Scientist: The target is ferroxidase from Apocrita, possibly just one domain of it.

Target sequence: MNLASNSVSADYRGVAEYRYKIHELTAATARAGTDSADLGASFYYRNIRLINFDKVSTETLESLSEKFDEIIEETTHLQEADVSYGDGVLTIKFGHDYGTYVINRQIPNQQIWLSSPTSGPKRYDFINGSWIYKHDGRALHELLNEEISNIVKSSVSFDECSYSIKAK

Starting minibinder sequence: MTEAEKEALRHNLEMYADYLEKNPSLDPSVIARFRRRAKVAADGGYREYFEVIDLFWELVDRRYR

Predicted complex (target, then binder):
Amino acid sequence: MNLASNSVSADYRGVAEYRYKIHELTAATARAGTDSADLGASFYYRNIRLINFDKVSTETLESLSEKFDEIIEETTHLQEADVSYGDGVLTIKFGHDYGTYVINRQIPNQQIWLSSPTSGPKRYDFINGSWIYKHDGRALHELLNEEISNIVKSSVSFDECSYSIKAK
Amino acid sequence: MTEAEKEALRHNLEMYADYLEKNPSLDPSVIARFRRRAKVAADGGYREYFEVIDLFWELVDRRYR
Repeated sequence: MNLASNSVSADYRGVAEYRYKIHELTAATARAGTDSADLGASFYYRNIRLINFDKVSTETLESLSEKFDEIIEETTHLQEADVSYGDGVLTIKFGHDYGTYVINRQIPNQQIWLSSPTSGPKRYDFINGSWIYKHDGRALHELLNEEISNIVKSSVSFDECSYSIKAK
Repeated sequence: MTEAEKEALRHNLEMYADYLEKNPSLDPSVIARFRRRAKVAADGGYREYFEVIDLFWELVDRRYR
């Protein structure tokens, strides 16, 4: 029976199902009047944020994956380094001495999570076009500029990646 | 997931447990349970790994209350 596995997969692919349901509820709310509009609008905005999160988080991880590939190819003293990206999870192995970075989408929280072997875990909210860690106000890409430059022993920049705080 | 990937994830979770352990307000039995789950989490793939990370944040958030 394949029905149960469909519900497990829906965390990412269920965006289309939620979008369809939101459109139906929004239309019904508009026909029903003001009281229903408040409920429909609240549900509508939560699901619009989820659809937007899917887009911006995917573009963020894809551009980071491409940048990490470039960095690894240019960094000859890190022979063990490797980048793997799939299913919303970006893994960057720097070898035994520097550890492994994991950057993933956390859909229920609408966040990007970072597991840094250097500075510990961080969780980032999408705020004003960039990914911000609320506890220190610093952007994901700023942290990567600093930590990855230290690992590869040269100045690297993630500033041109999608949704970097300094993009555009 | 390869055995090397699982080991990297376990190493990360050990570092997060060490972070929790530095807070004297957390009950040692809670941290011990976190470490036990962390040891096997990568065997369940990224889903289990992120569930342990979610538990980590829950424990961190309680500490600031």

Colleague: Every structure and binding outcome here is a computed prediction, with nothing measured.

Scientist: What happens in the binder with glutamate 5 to aspartate, asparagine 12 to glycine, phenylalanine 50 to isoleucine and aspartate 61 to glutamate?

Colleague: The predicted effect is strongly negative, and no reliable pose emerges. In the starting design, Glu5 and Asp61 form salt bridges with the target's Lys93 and Arg123, Asn12 hydrogen-bonds to the backbone of its Thr100, and Phe50 covers its Val89, Val102 and Asn104. Any of these substitutions could be responsible.

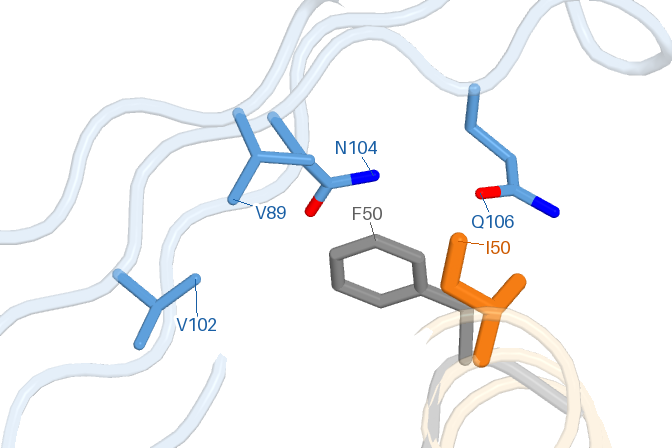
Phenylalanine 50 to isoleucine, overlaid on the earlier pose, with the old side chain gray, the new one orange, and target residues Val89, Val102, Asn104 and Gln106 blue. Throughout, dashed lines are the polar contacts of just the one model drawn; the text goes by what most predictions agree on, which may be fewer bonds.

Scientist: And asparagine 12 to glycine with tyrosine 49 to isoleucine?

Colleague: Again the predicted effect is large and negative, with no dependable placement. Glycine lacks a side chain to reach the target's Thr100 and tends to destabilize helices. Isoleucine, in helix 3, cannot replace Tyr49's hydrogen bond to the target's Ser115.

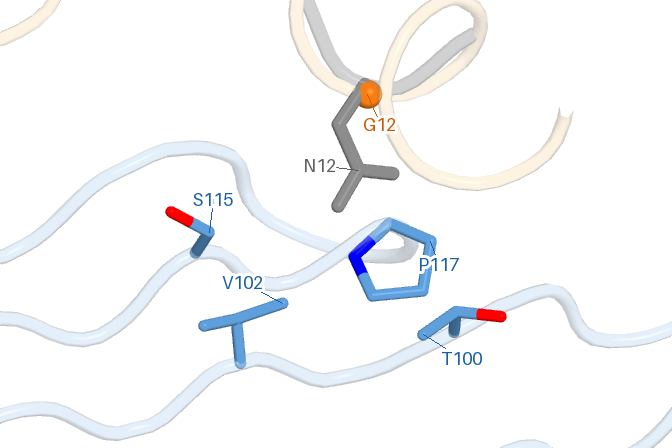
Asparagine 12 to glycine, overlaid on the earlier pose, near target Thr100, Val102, Ser115 and Pro117.

Scientist: What about tyrosine 46 to isoleucine and phenylalanine 50 to tyrosine, both in helix 3?

Colleague: They have a strongly negative predicted effect and leave the pose uncertain. Tyr46 lies against the target's Val89 and hydrogen-bonds to its Thr91. Isoleucine removes that ring, while tyrosine at 50 brings a hydroxyl toward the target's valines, perhaps a poor match for that greasy patch.

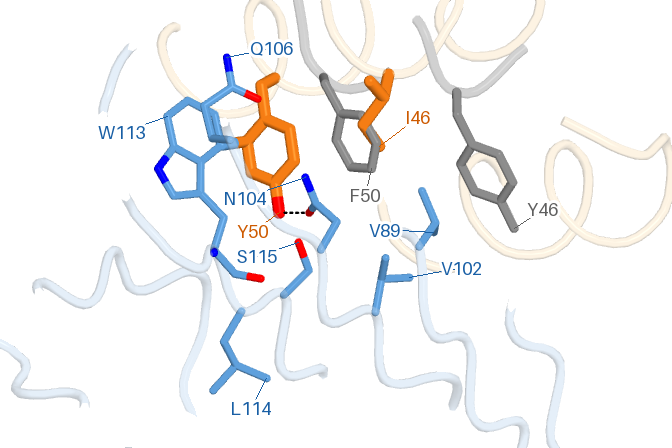
Phenylalanine 50 to tyrosine and tyrosine 46 to isoleucine, near target Val89, Val102, Asn104 and Trp113.

Scientist: How do isoleucine 53 to methionine and tryptophan 57 to glutamine fare?

Colleague: The predicted effect is heavily negative, with no trustworthy pose. Both original residues rest on the target's Trp113, and Trp57 also spans its Pro121, Lys122 and Arg123. Glutamine probably cannot cover so broad a surface, though the flexible methionine may contribute too.

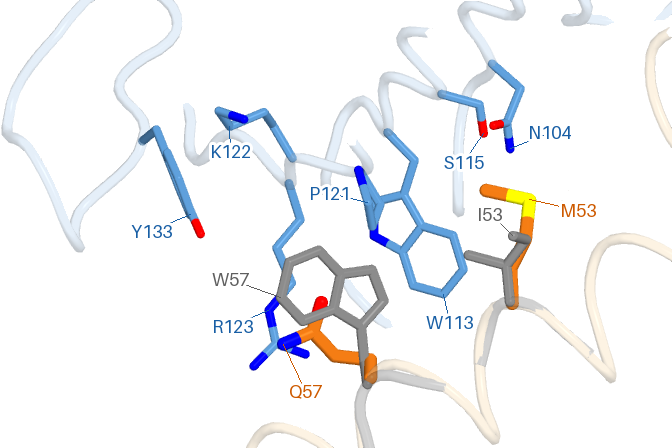
Tryptophan 57 to glutamine and isoleucine 53 to methionine, overlaid on the earlier pose, near target Trp113, Pro121, Lys122 and Arg123.

Scientist: Suppose we take glutamate 5 to arginine and phenylalanine 50 to leucine.

Colleague: That gives a negative predicted effect, and the placement is unreliable. Arginine puts a positive charge where Glu5 pairs with the target's Lys93. Leucine stays hydrophobic but lacks the flat face Phe50 lays across the target's strands.

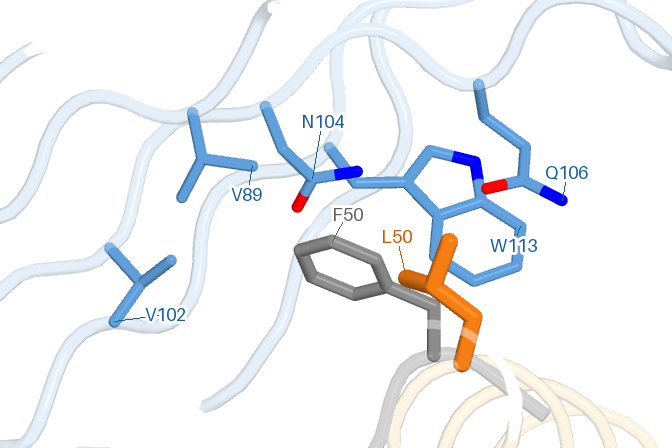
Phenylalanine 50 to leucine, near target Val89, Val102, Asn104 and Trp113.

Scientist: What about histidine 11 to arginine with tyrosine 46 to phenylalanine?

Colleague: The predicted effect is strongly positive, making this the best design so far. In helix 1, His11 has no lasting contact, whereas the longer Arg11 hydrogen-bonds to the backbone of the target's His96. Phe46 gives up the bond to the target's Thr91 but touches its Val102 as well as Val89, which plausibly suits a nonpolar ring. The pose shifts, and the binder's Tyr19 now meets the target's Ser119, Gly120 and Pro121. Neither substitution can take sole credit.

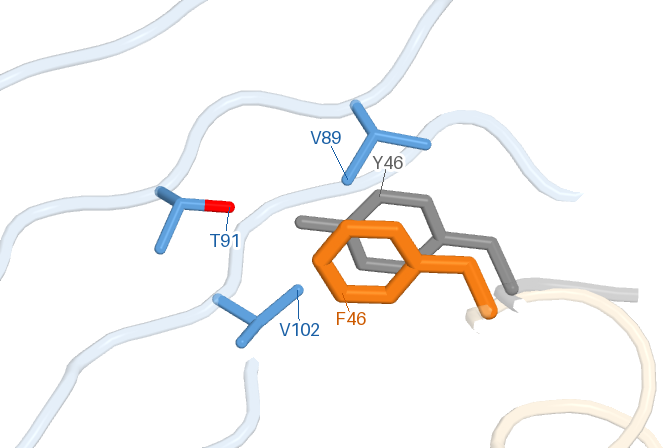
Tyrosine 46 to phenylalanine, near target Val89, Thr91 and Val102.

Scientist: From that design, what of arginine 11 to asparagine and tyrosine 49 to glutamine?

Colleague: A large negative effect is predicted, without a settled pose. Asparagine may be too short to reach the target's His96. Glutamine can hydrogen-bond, but may not meet the target's Ser115 as the rigid tyrosine does.

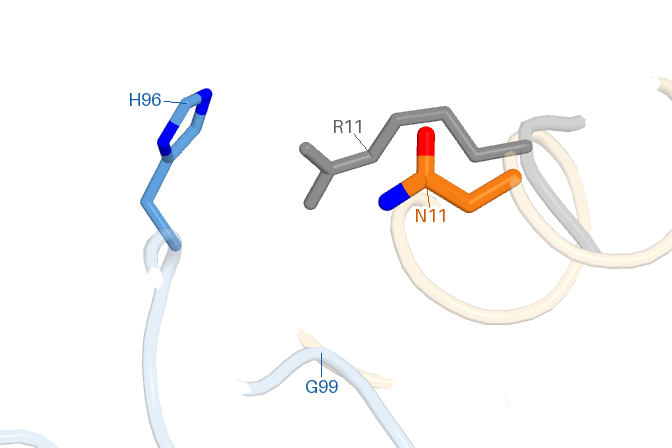
Arginine 11 to asparagine, overlaid on the earlier pose, near target His96 and Gly99.

Scientist: And arginine 47 to methionine with tryptophan 57 to aspartate?

Colleague: Their predicted effect is sharply negative, and the binder sits differently. Position 47 has no persistent target contact either way. Asp57 forms a salt bridge with the target's Arg123, but loses tryptophan's packing across Trp113, Pro121, Lys122 and Tyr133 there. A charge pair seems a poor exchange for that coverage.

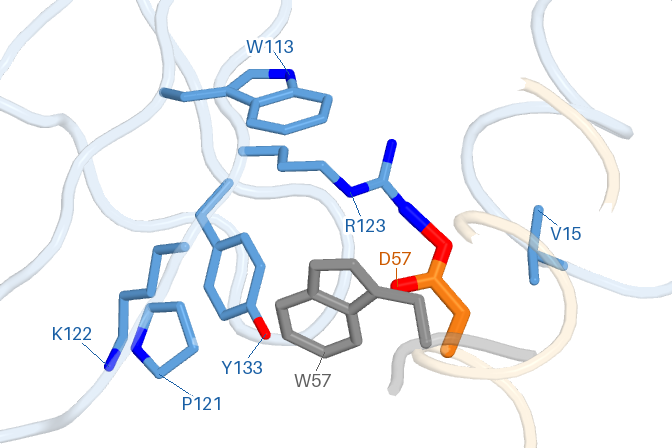
Tryptophan 57 to aspartate, near target Trp113, Pro121, Lys122, Arg123 and Tyr133.

Scientist: What does phenylalanine 46 to tyrosine do alongside phenylalanine 50 to glutamate?

Colleague: The predicted effect is very negative, and no convincing pose remains. Both phenylalanines cover the target's Val89 and Val102. Tyrosine at 46 is compatible with the starting pose, so I suspect mainly the glutamate, since burying a charge against valines is costly.

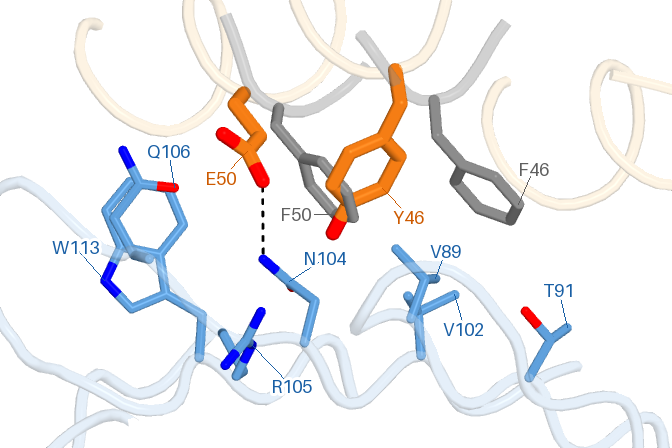
Phenylalanine 46 to tyrosine and phenylalanine 50 to glutamate, near target Val89, Thr91, Val102 and Asn104.

Scientist: How about glutamate 5 to aspartate and aspartate 61 to glutamate on their own?

Colleague: The pair has a large negative predicted effect, although the salt bridges to the target's Lys93 and Arg123 both survive. Elsewhere, the binder's Met15 loses contact with the target's Gly120, and its Tyr16 and Tyr19 lose hydrogen bonds to the target's Ser115 and Ser119. Changing side-chain length may nudge helix 1 out of position, even with the charges preserved.

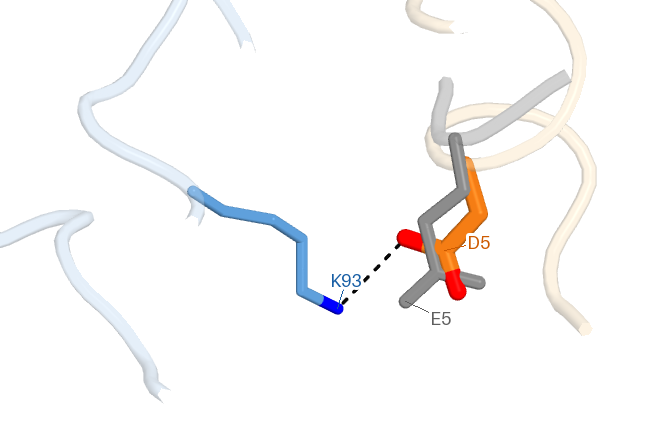
Glutamate 5 to aspartate, near target Lys93.

Scientist: And tyrosine 16 to isoleucine with aspartate 61 to tryptophan?

Colleague: Strongly negative is the predicted effect, with the placement in doubt. Tyr16 hydrogen-bonds to the target's Ser115 and leans on its Pro121, but isoleucine has neither hydroxyl nor ring. Tryptophan at 61 also replaces the acid facing the target's Arg123 with neutral bulk.

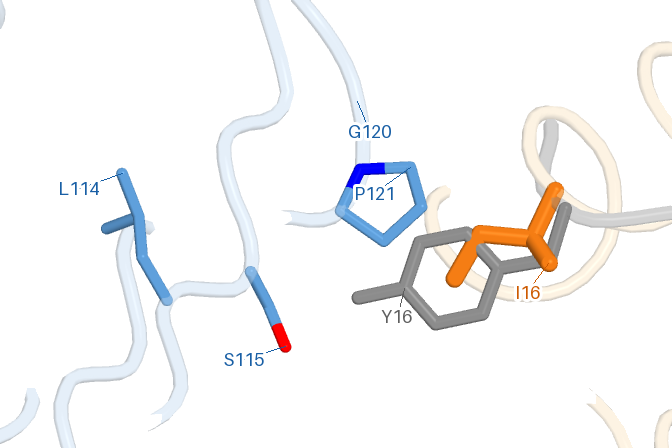
Tyrosine 16 to isoleucine, overlaid on the earlier pose, near target Ser115, Gly120 and Pro121.

Scientist: What comes of glutamate 5 to leucine and methionine 15 to lysine, in helix 1?

Colleague: The predicted effect is positive, so this becomes the best design so far. Leu5 trades the salt bridge with the target's Lys93 for packing against its Thr91. Met15 rests on the target's Pro117 and Gly120, while Lys15 donates a hydrogen bond to that proline's backbone. The binder's Asn12, Tyr16 and Phe50 gain contacts with the target's Pro117, Ser116 and Trp113, respectively, though Arg11, Tyr16 and Tyr19 lose their earlier hydrogen bonds. The overall fit seems to outweigh the lost salt bridge.

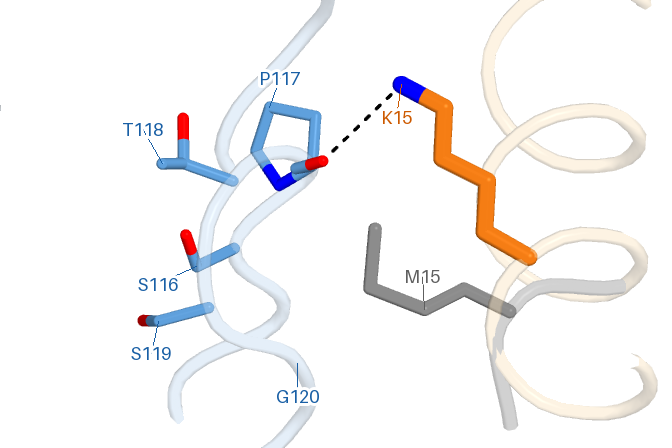
Methionine 15 to lysine, near target Ser116, Pro117 and Gly120.

Scientist: Building on that, what about isoleucine 53 to leucine, aspartate 54 to glutamine, glutamate 58 to aspartate and valine 60 to arginine?

Colleague: Together they have a positive predicted effect and give the best design so far. Leu53 keeps isoleucine's contact with the target's Trp113 and also reaches its Pro121. The binder's Trp57 gains packing against that Trp113 and a hydrogen bond to the Pro121 backbone, though Lys15 loses its hydrogen bond. Gln54 only grazes the target's Trp113, where Asp54 packed, and position 58 stays out of contact. Arg60, previously a valine clear of the target, sits near the target's Arg123, as does the binder's Arg63. Like charges should repel, so better packing is the likelier explanation.

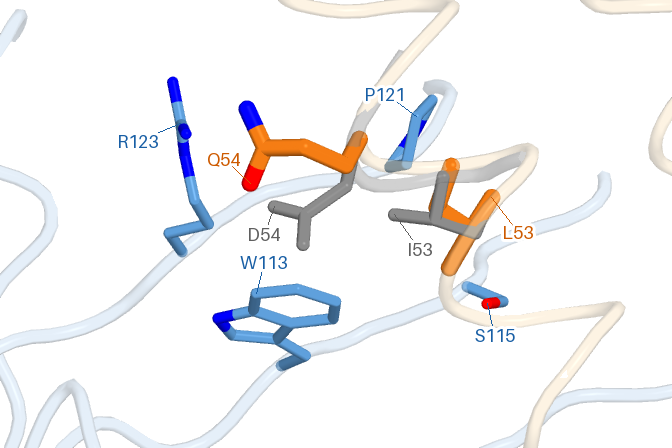
Isoleucine 53 to leucine and aspartate 54 to glutamine, near target Trp113, Ser115, Pro121 and Arg123.

Scientist: And arginine 47 to glutamate with glutamate 51 to alanine?

Colleague: The predicted effect is essentially neutral, and they are not carried forward. Neither helix 3 position holds a target contact before or after. The binder's Arg63 no longer sits near the target's Arg123, with no evident benefit.

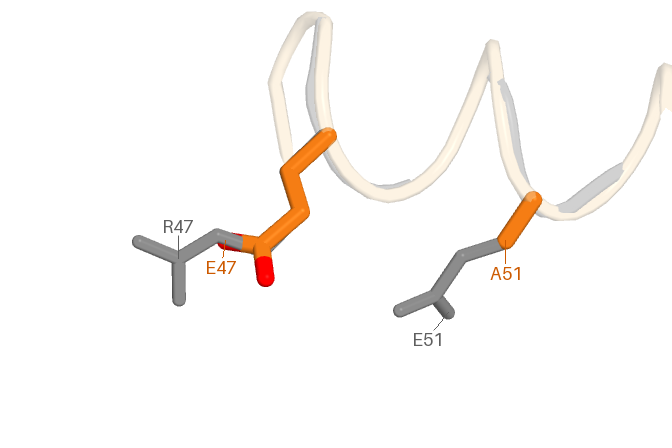
Arginine 47 to glutamate and glutamate 51 to alanine, with no target residue close enough to draw.

Scientist: What about leucine 9 to valine, lysine 15 to arginine, leucine 53 to glutamine and glutamine 54 to arginine?

Colleague: These bring a strongly negative predicted effect and a shifted pose. Val9 loses leucine's light touch on the target's Val102, while Arg15 rests on its Pro117 as lysine does. Gln53 hydrogen-bonds to the target's Asn104 and Gln106, and Arg54 to that same Gln106. Both touch the target's Trp113, but position 53 lets go of its Pro121. The new polar bonds may not repay the cost of shedding water and losing hydrophobic contact.

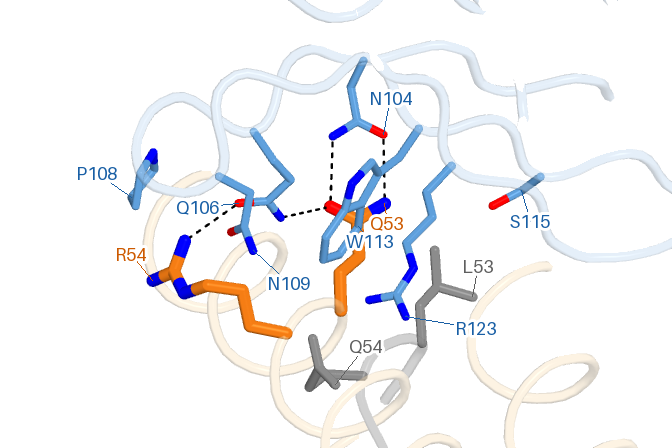
Leucine 53 to glutamine and glutamine 54 to arginine, near target Asn104, Gln106 and Trp113.

Scientist: And phenylalanine 46 to methionine, phenylalanine 50 to tyrosine, leucine 53 to phenylalanine and arginine 60 to lysine?

Colleague: The predicted effect is negative by a wide margin. Positions 46 and 50 both leave the target's Val89, with Tyr50 instead hydrogen-bonding to its Asn104. The bulkier Phe53 adds contact with the target's Ser115, while the binder's Tyr49 loses its packing there. Lys60 faces another positive charge, the target's Lys122. Uncovering Val89 is a plausible cause, though not an isolated one.

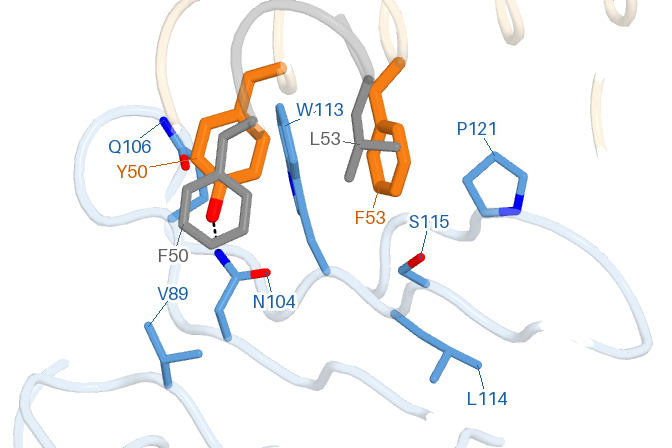
Phenylalanine 50 to tyrosine and leucine 53 to phenylalanine, near target Val89, Asn104, Trp113 and Ser115.

Scientist: Which design comes out best overall?

Colleague: The one that adds Leu53, Gln54, Asp58 and Arg60 to the earlier Leu5, Arg11, Lys15 and Phe46. Its predicted improvement over the start is large, and its modelled interface is confident.

Final sequence: MTEALKEALRRNLEKYADYLEKNPSLDPSVIARFRRRAKVAADGGFREYFEVLQLFWDLRDRRYR

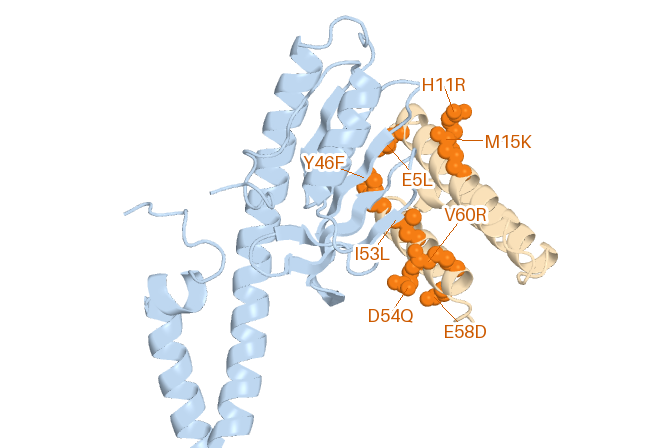
The final complex, with the target pale blue, the binder pale orange and side chains that differ from the start as orange spheres.

Scientist: So what does this target want from a binder?

Colleague: The predictions favor a hydrophobic, largely aromatic face on helix 3. That means phenylalanines at 46 and 50 over the target's Val89, leucine at 53 against its Trp113 and Pro121, Phe56 on that proline, and tryptophan at 57 spanning Trp113 and Pro121 through Arg123. Tyr49 supplies a ring and hydroxyl for the target's Ser115.

On helix 1, they favor a small Ala8 and a hydrogen-bonding Asn12 at the target's Thr100, a long Arg11 reaching its His96, Lys15 along its Pro117, and Tyr16 against its Ser116, Gly120 and Pro121. Leucine can replace the acid at 5, and positions 47 and 51 appear tolerant.

They disfavor giving up the rings at 16, 46, 49, 50 or 57, and putting polar or charged side chains at 50, 53 or 57, even when a new hydrogen bond or salt bridge forms. Preserving charge is no guarantee either. Since every trial combines substitutions, each individual preference remains an inference.